Side-chain changes in a minibinder against a DUF2203 family protein

The starting design was a 67-residue minibinder, modelled with its first helix lying across a mostly helical surface of a bacterial DUF2203 family protein.

Target sequence: MARGACMSDERTMETTPTRRRLFSLDEANALVPRVGRLVTRLQRTAAQLAQVQANLQNPGASPVADPDGSEANLHGKRLFHLMNDADHFIEIIQAAFDELQALGCELKDVPMGLVDFRSLRDGQEIYLCWKAGETRITHWHTLESGFAGRQAL

Starting binder: NNPDESIIMILYLYIRMALVQLRLRIAVGNGDDEEVRRLRRELEELTEQLREERRRFRREEEEEEEQ

Near the beginning of that helix, the binder's I7, I8 and L11 covered a patch formed by target L56, L79, L82 and M83. In the middle, binder I15 sat among target L49, V52, Q53 and A86. Farther along, the binder's L22, R25 and I26 gathered around target F97. None of these binders was made or tested, so all structures and binding effects are predictions.

Trial 1 put L22Y into the starting design, and predicted affinity was far lower. The leucine had rested against target I93 and F97, a hydrophobic surface well suited to a branched hydrocarbon. With tyrosine, the binder had no reliable placement. The larger ring or its hydroxyl may have been hard to accommodate.

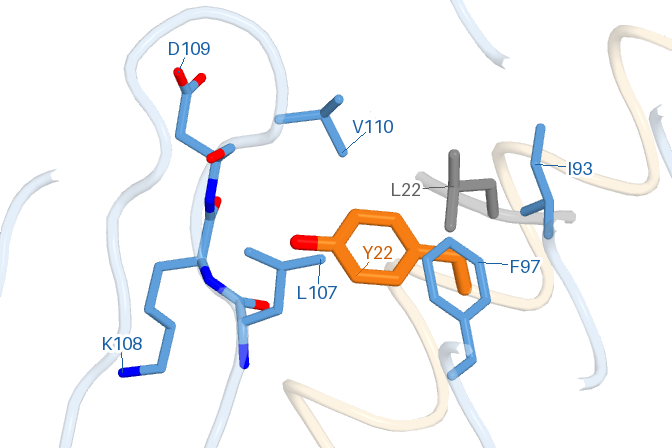
L22Y near target I93, F97 and V110, with the old side chain gray, the new one orange and target residues blue. Each close-up shows one of several predicted models, with close polar atoms joined by dashes; some don't hold up in repeat predictions, and the text doesn't count them.

With N30Y in trial 2, computed binding went down. Both asparagine and tyrosine lay against target K108 at the end of the binding site. The ring found no additional partner, and the contacts did not explain the decline.

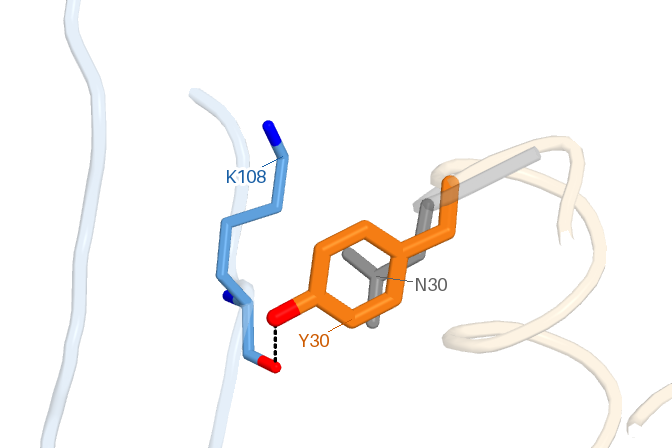
N30Y beside target K108.

Trial 3 combined L22F+I26Y and came out far behind in the prediction. Binder I26, a helical turn beyond L22, had touched target F97 and the strand residues L107 and K108. The variant could not be positioned with confidence. Neighboring aromatic rings might have crowded this region, though the trial could not separate their effects.

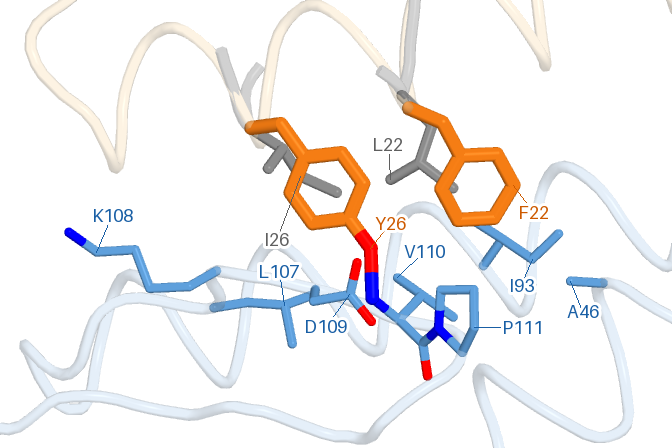
L22F+I26Y with target I93, L107, K108 and V110.

For I26W alone, in trial 4, the predicted effect was strongly negative. Again no dependable complex emerged. Tryptophan is much broader than isoleucine, and it probably exceeded the space beside target F97, L107 and K108.

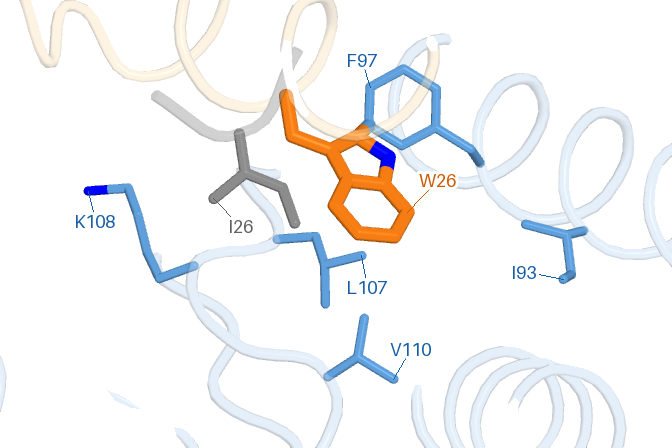
I26W among target F97, L107 and K108.

Trial 5, N1Q, left computed binding about the same. Neither amide kept a contact with the target from this loop at the binder's tip. The starting design remained the running best.

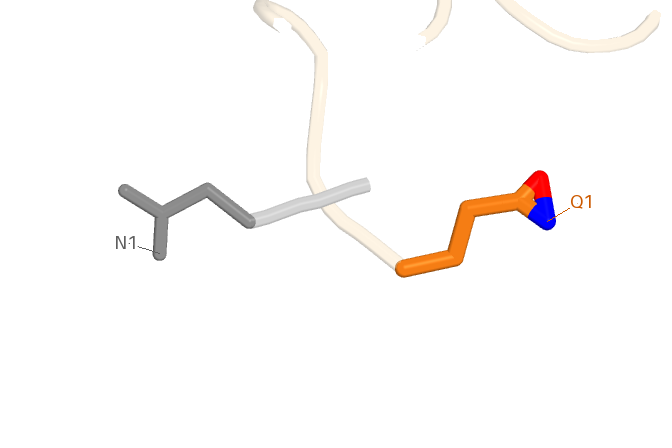
N1Q, with the old binder overlaid on the new pose and no target residue close enough to draw.

In trial 6, Y14L+L22F lowered predicted affinity. Binder Y14 had hydrogen-bonded to target D87 and leaned on I90, whereas leucine held no lasting contact. Binder F22 kept target I93 and F97 and also reached V110, so a ring could be accommodated there in this setting. Elsewhere, binder Y12 shifted from target Q53 to Q57, and binder I15 lost target V52. Either substitution could have caused the decline.

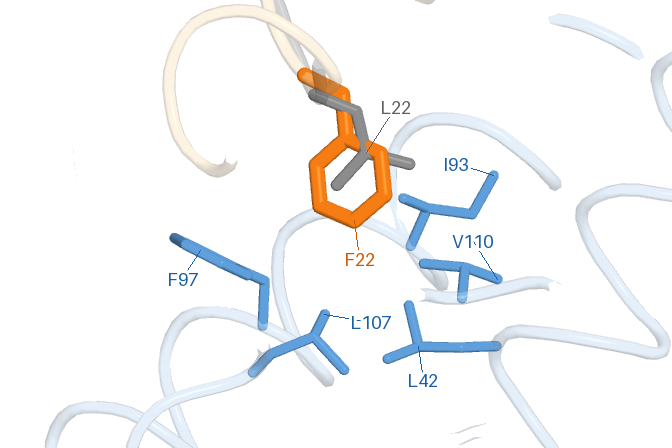
L22F with target I93, F97 and V110.

Trial 7 introduced L11I, and computed binding went up. Leucine had touched target L56, L82 and M83; isoleucine kept L56 and M83 but exchanged L82 for L79. Binder Y12 also eased away from target Q53. Isoleucine is the same size as leucine but branches closer to the backbone, so the gain plausibly came from a better match of shape to this hydrophobic patch. This variant became the running best.

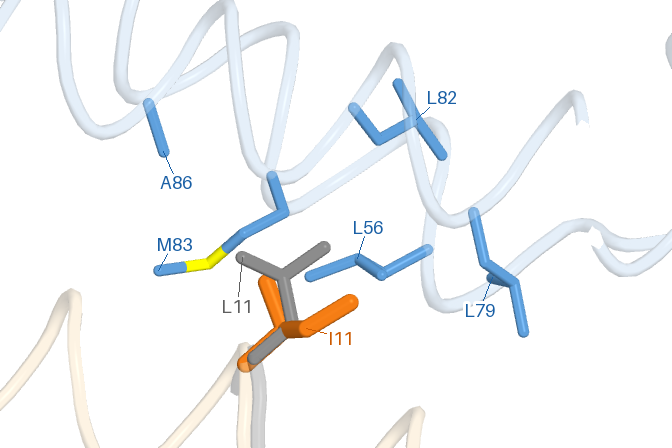
L11I among target L56, L79, L82 and M83.

Adding D4S+I8M in trial 8 made little difference to predicted affinity. Serine formed a hydrogen bond to target H75, which aspartate had simply rested against. Methionine, flexible and hydrophobic, preserved isoleucine's contacts with target L56 and L79. The pair was not carried forward.

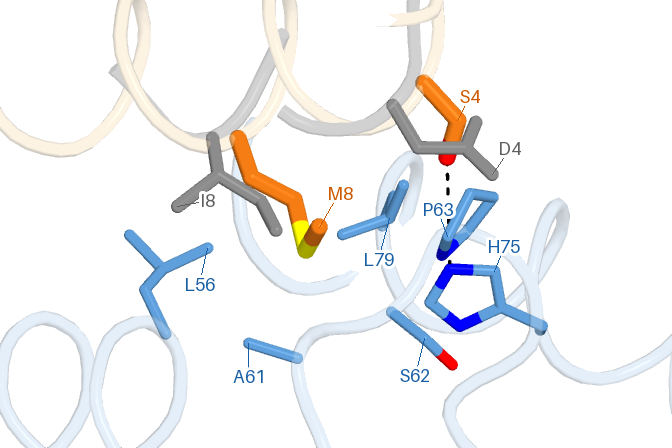
D4S+I8M near target L56, H75 and L79.

I8D, in trial 9, sent computed binding sharply down. Aspartate still touched target L56 and gained a salt bridge to R78, but it lost L79. Binder Y12 returned to target Q53. The salt bridge probably could not repay the cost of putting a charge against a leucine patch.

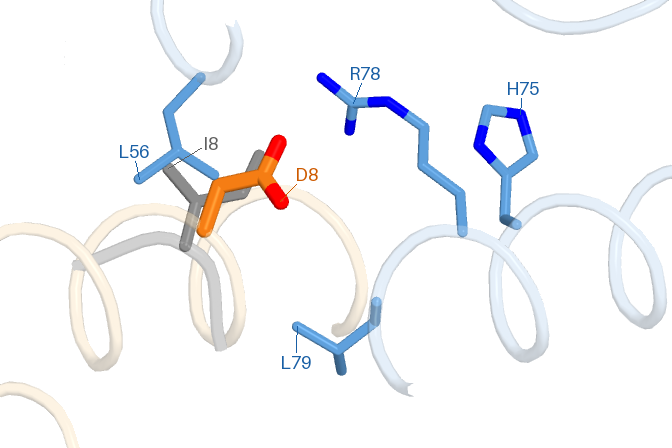
I8D with target L56, R78 and L79.

Trial 10 paired D4Q+I8L, and predicted affinity was much lower. Glutamine stayed against target H75, while leucine kept target L79 but lost L56. Binder Y12 again settled against target Q53. The lost hydrophobic contact may have mattered, but neither substitution was tried alone.

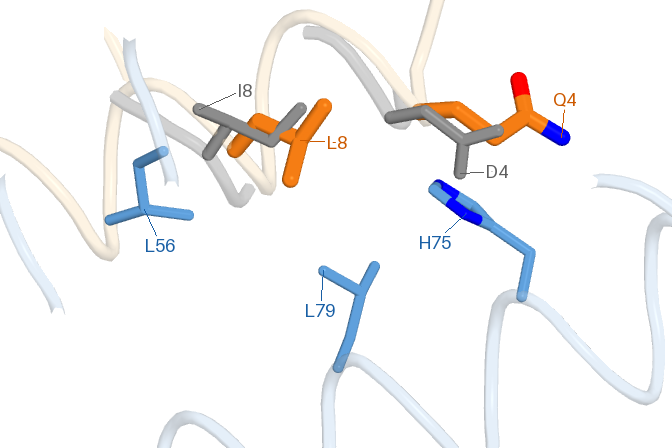
D4Q+I8L beside target L56, H75 and L79.

The predicted effect of L22Q in trial 11 was strongly negative. No trustworthy binding arrangement was found. Glutamine is close to leucine in size, which suggests that the trouble was a polar amide facing target I93 and F97, whose side chains offer it no good hydrogen-bond partner.

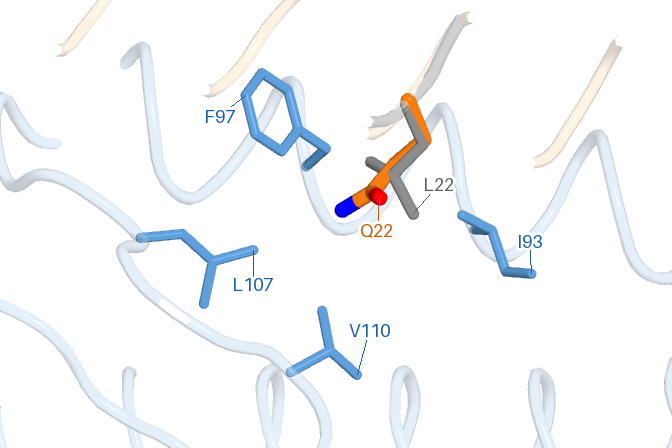
L22Q overlaid on the earlier design's pose, near target I93 and F97.

In trial 12, R25V came out far behind in the prediction. Arginine had lain along target F97 while making a salt bridge to D98 and a hydrogen bond to Q101. Valine kept only F97, and binder I26 lost its own contact with that ring. A short hydrocarbon has neither arginine's reach nor its charged tip, which likely explains the drop.

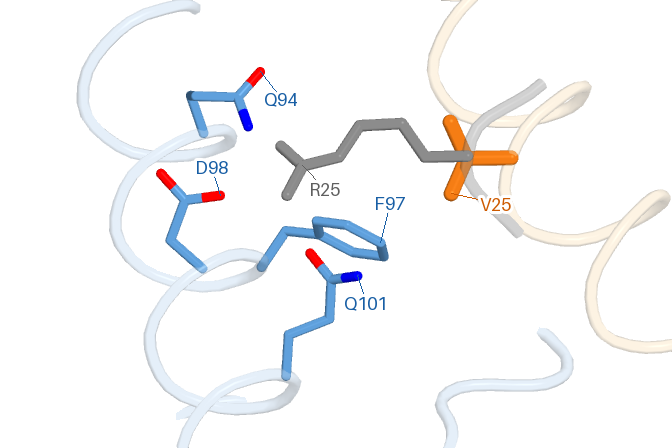
R25V with target F97, D98 and Q101.

Trial 13 made A18L, and computed binding fell steeply. Alanine had sat against target I90 in the middle of the interface, and with leucine the binder's placement became uncertain. The helices may approach so closely here that there is room for little more than a methyl group.

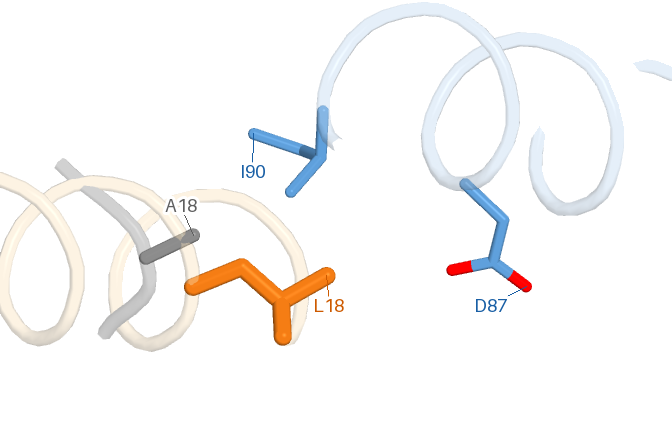
A18L near target D87 and I90.

With Y14M in trial 14, predicted affinity was higher. In the running best, tyrosine had touched target M83, D87 and I90 and hydrogen-bonded to D87. Methionine touched only M83. Meanwhile binder I11 gained target L82, and binder L19 lost target L49. A flexible side chain may have let the helix settle differently while keeping a hold that leucine had lacked at this position, though the contacts alone did not clearly explain the gain. Y14M joined L11I in the running best.

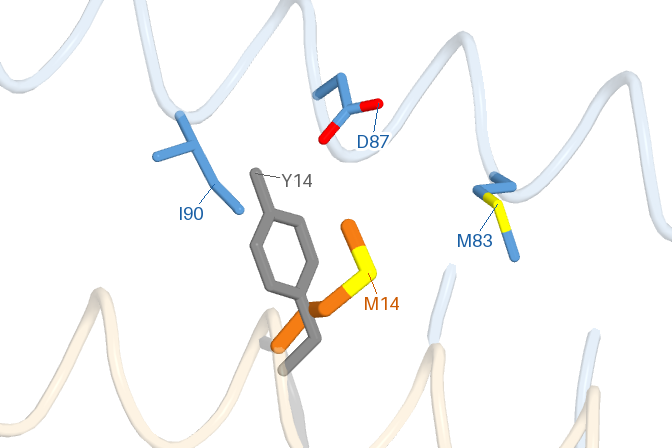
Y14M beside target M83, D87 and I90.

Trial 15, I26F, had a large negative predicted effect. Isoleucine had been resting on target L107 and K108, and phenylalanine left the binder without a well-defined position. Every aromatic tried at binder position 26 had now behaved this way, suggesting limited room against the target's strand.

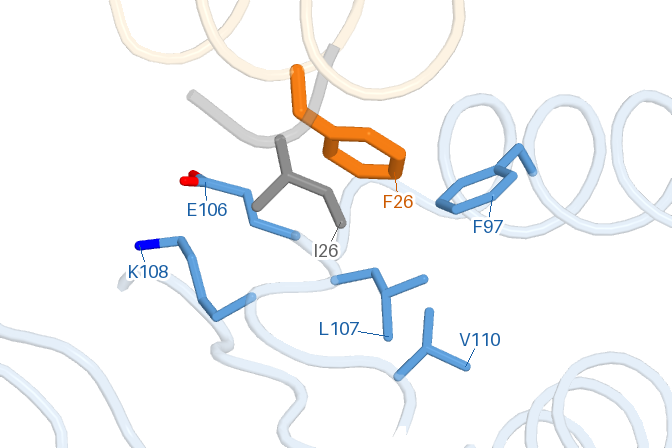
I26F with target F97, L107 and K108.

In trial 16, Y12D+E60L came out ahead in the prediction. Tyrosine had only grazed target Q53 and L56, while the shorter aspartate formed a hydrogen bond with Q53, whose amide is a natural partner for a carboxylate. Position 60, on the binder's second helix, had no persistent target contact before or after. The hydrogen bond is a plausible contributor, but the two effects were not separated. Both substitutions entered the running best.

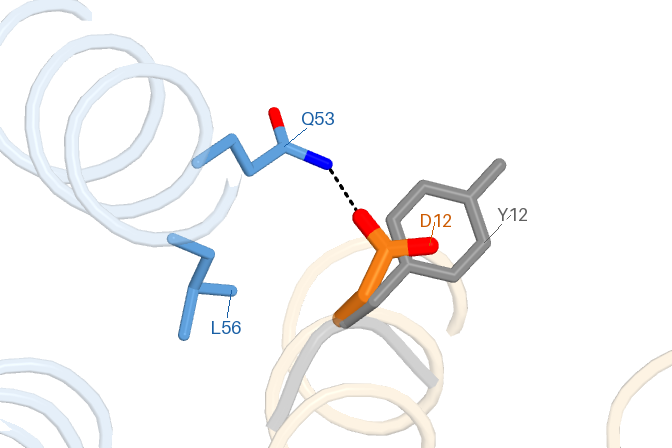
Y12D near target Q53 and L56.

D4E, in trial 17, left predicted affinity essentially unchanged and was not kept. Aspartate had touched target H75 and L79, while the longer glutamate, with the same charge, touched only L79. The contact with H75 seemed dispensable in this setting.

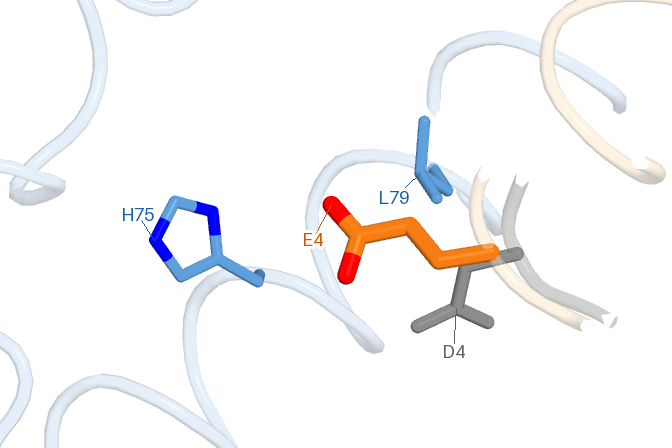
D4E beside target H75 and L79.

Trial 18 combined I10V+E61V, and computed binding stayed about level. Binder I10 had made no consistent contact, and valine there only brushed target M83. Position 61, on the binder's second helix, stayed out of the interface with either side chain. The running best did not change.

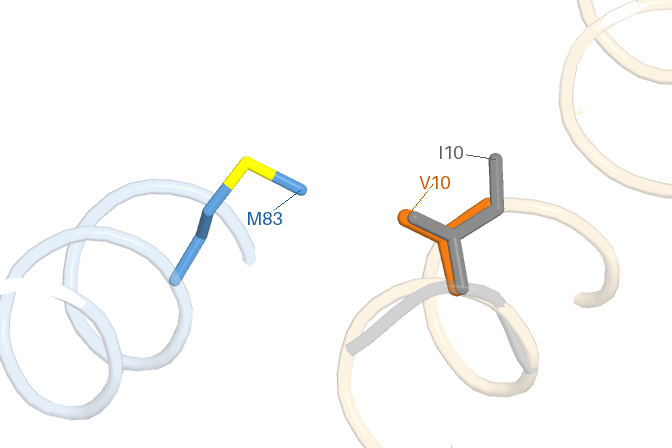
I10V near target M83.

The best design overall came from trial 16 and carried L11I+Y12D+Y14M+E60L. Its predicted affinity was far higher than that of the starting design, and its interface was modelled with confidence.

Final binder: NNPDESIIMIIDLMIRMALVQLRLRIAVGNGDDEEVRRLRRELEELTEQLREERRRFRRLEEEEEEQ

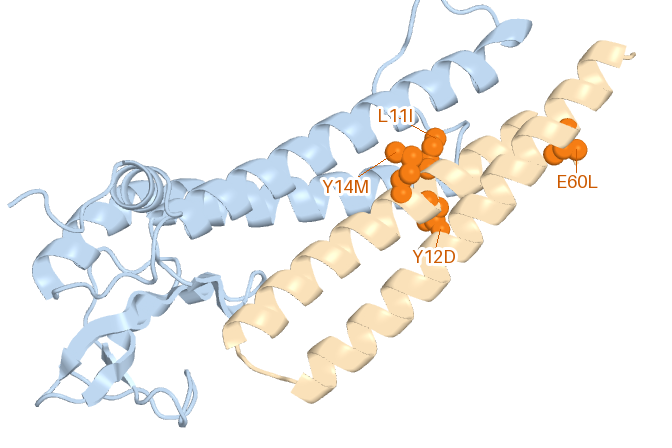
The final complex, with the target pale blue, the binder pale orange and the side chains changed from the start as orange spheres.

Against this target, the predictions favored a helix with a mostly aliphatic face and well-placed polar contacts along its edges. Isoleucines at binder positions 8 and 11 suited the patch of target L56, L79 and M83, and methionine was preferred to tyrosine at 14. Binder I15 stayed among target L49, V52, Q53 and A86, though it was never varied. Farther along, the favored residues were a small alanine at 18 against target I90, leucine at 22 against target I93 and F97, and isoleucine at 26 against target L107 and K108.

For polar contacts, the predictions favored arginine at binder position 25, reaching target D98 and Q101, and asparagine over tyrosine at 30, hydrogen-bonded to target K108 in the final model. Aspartate at 12, facing target Q53, was favored in combination with E60L. The changes to avoid, by these predictions, were a negative charge at 8, extra bulk at 18, tyrosine or glutamine at 22, a short hydrophobic residue at 25, and aromatic rings at 26.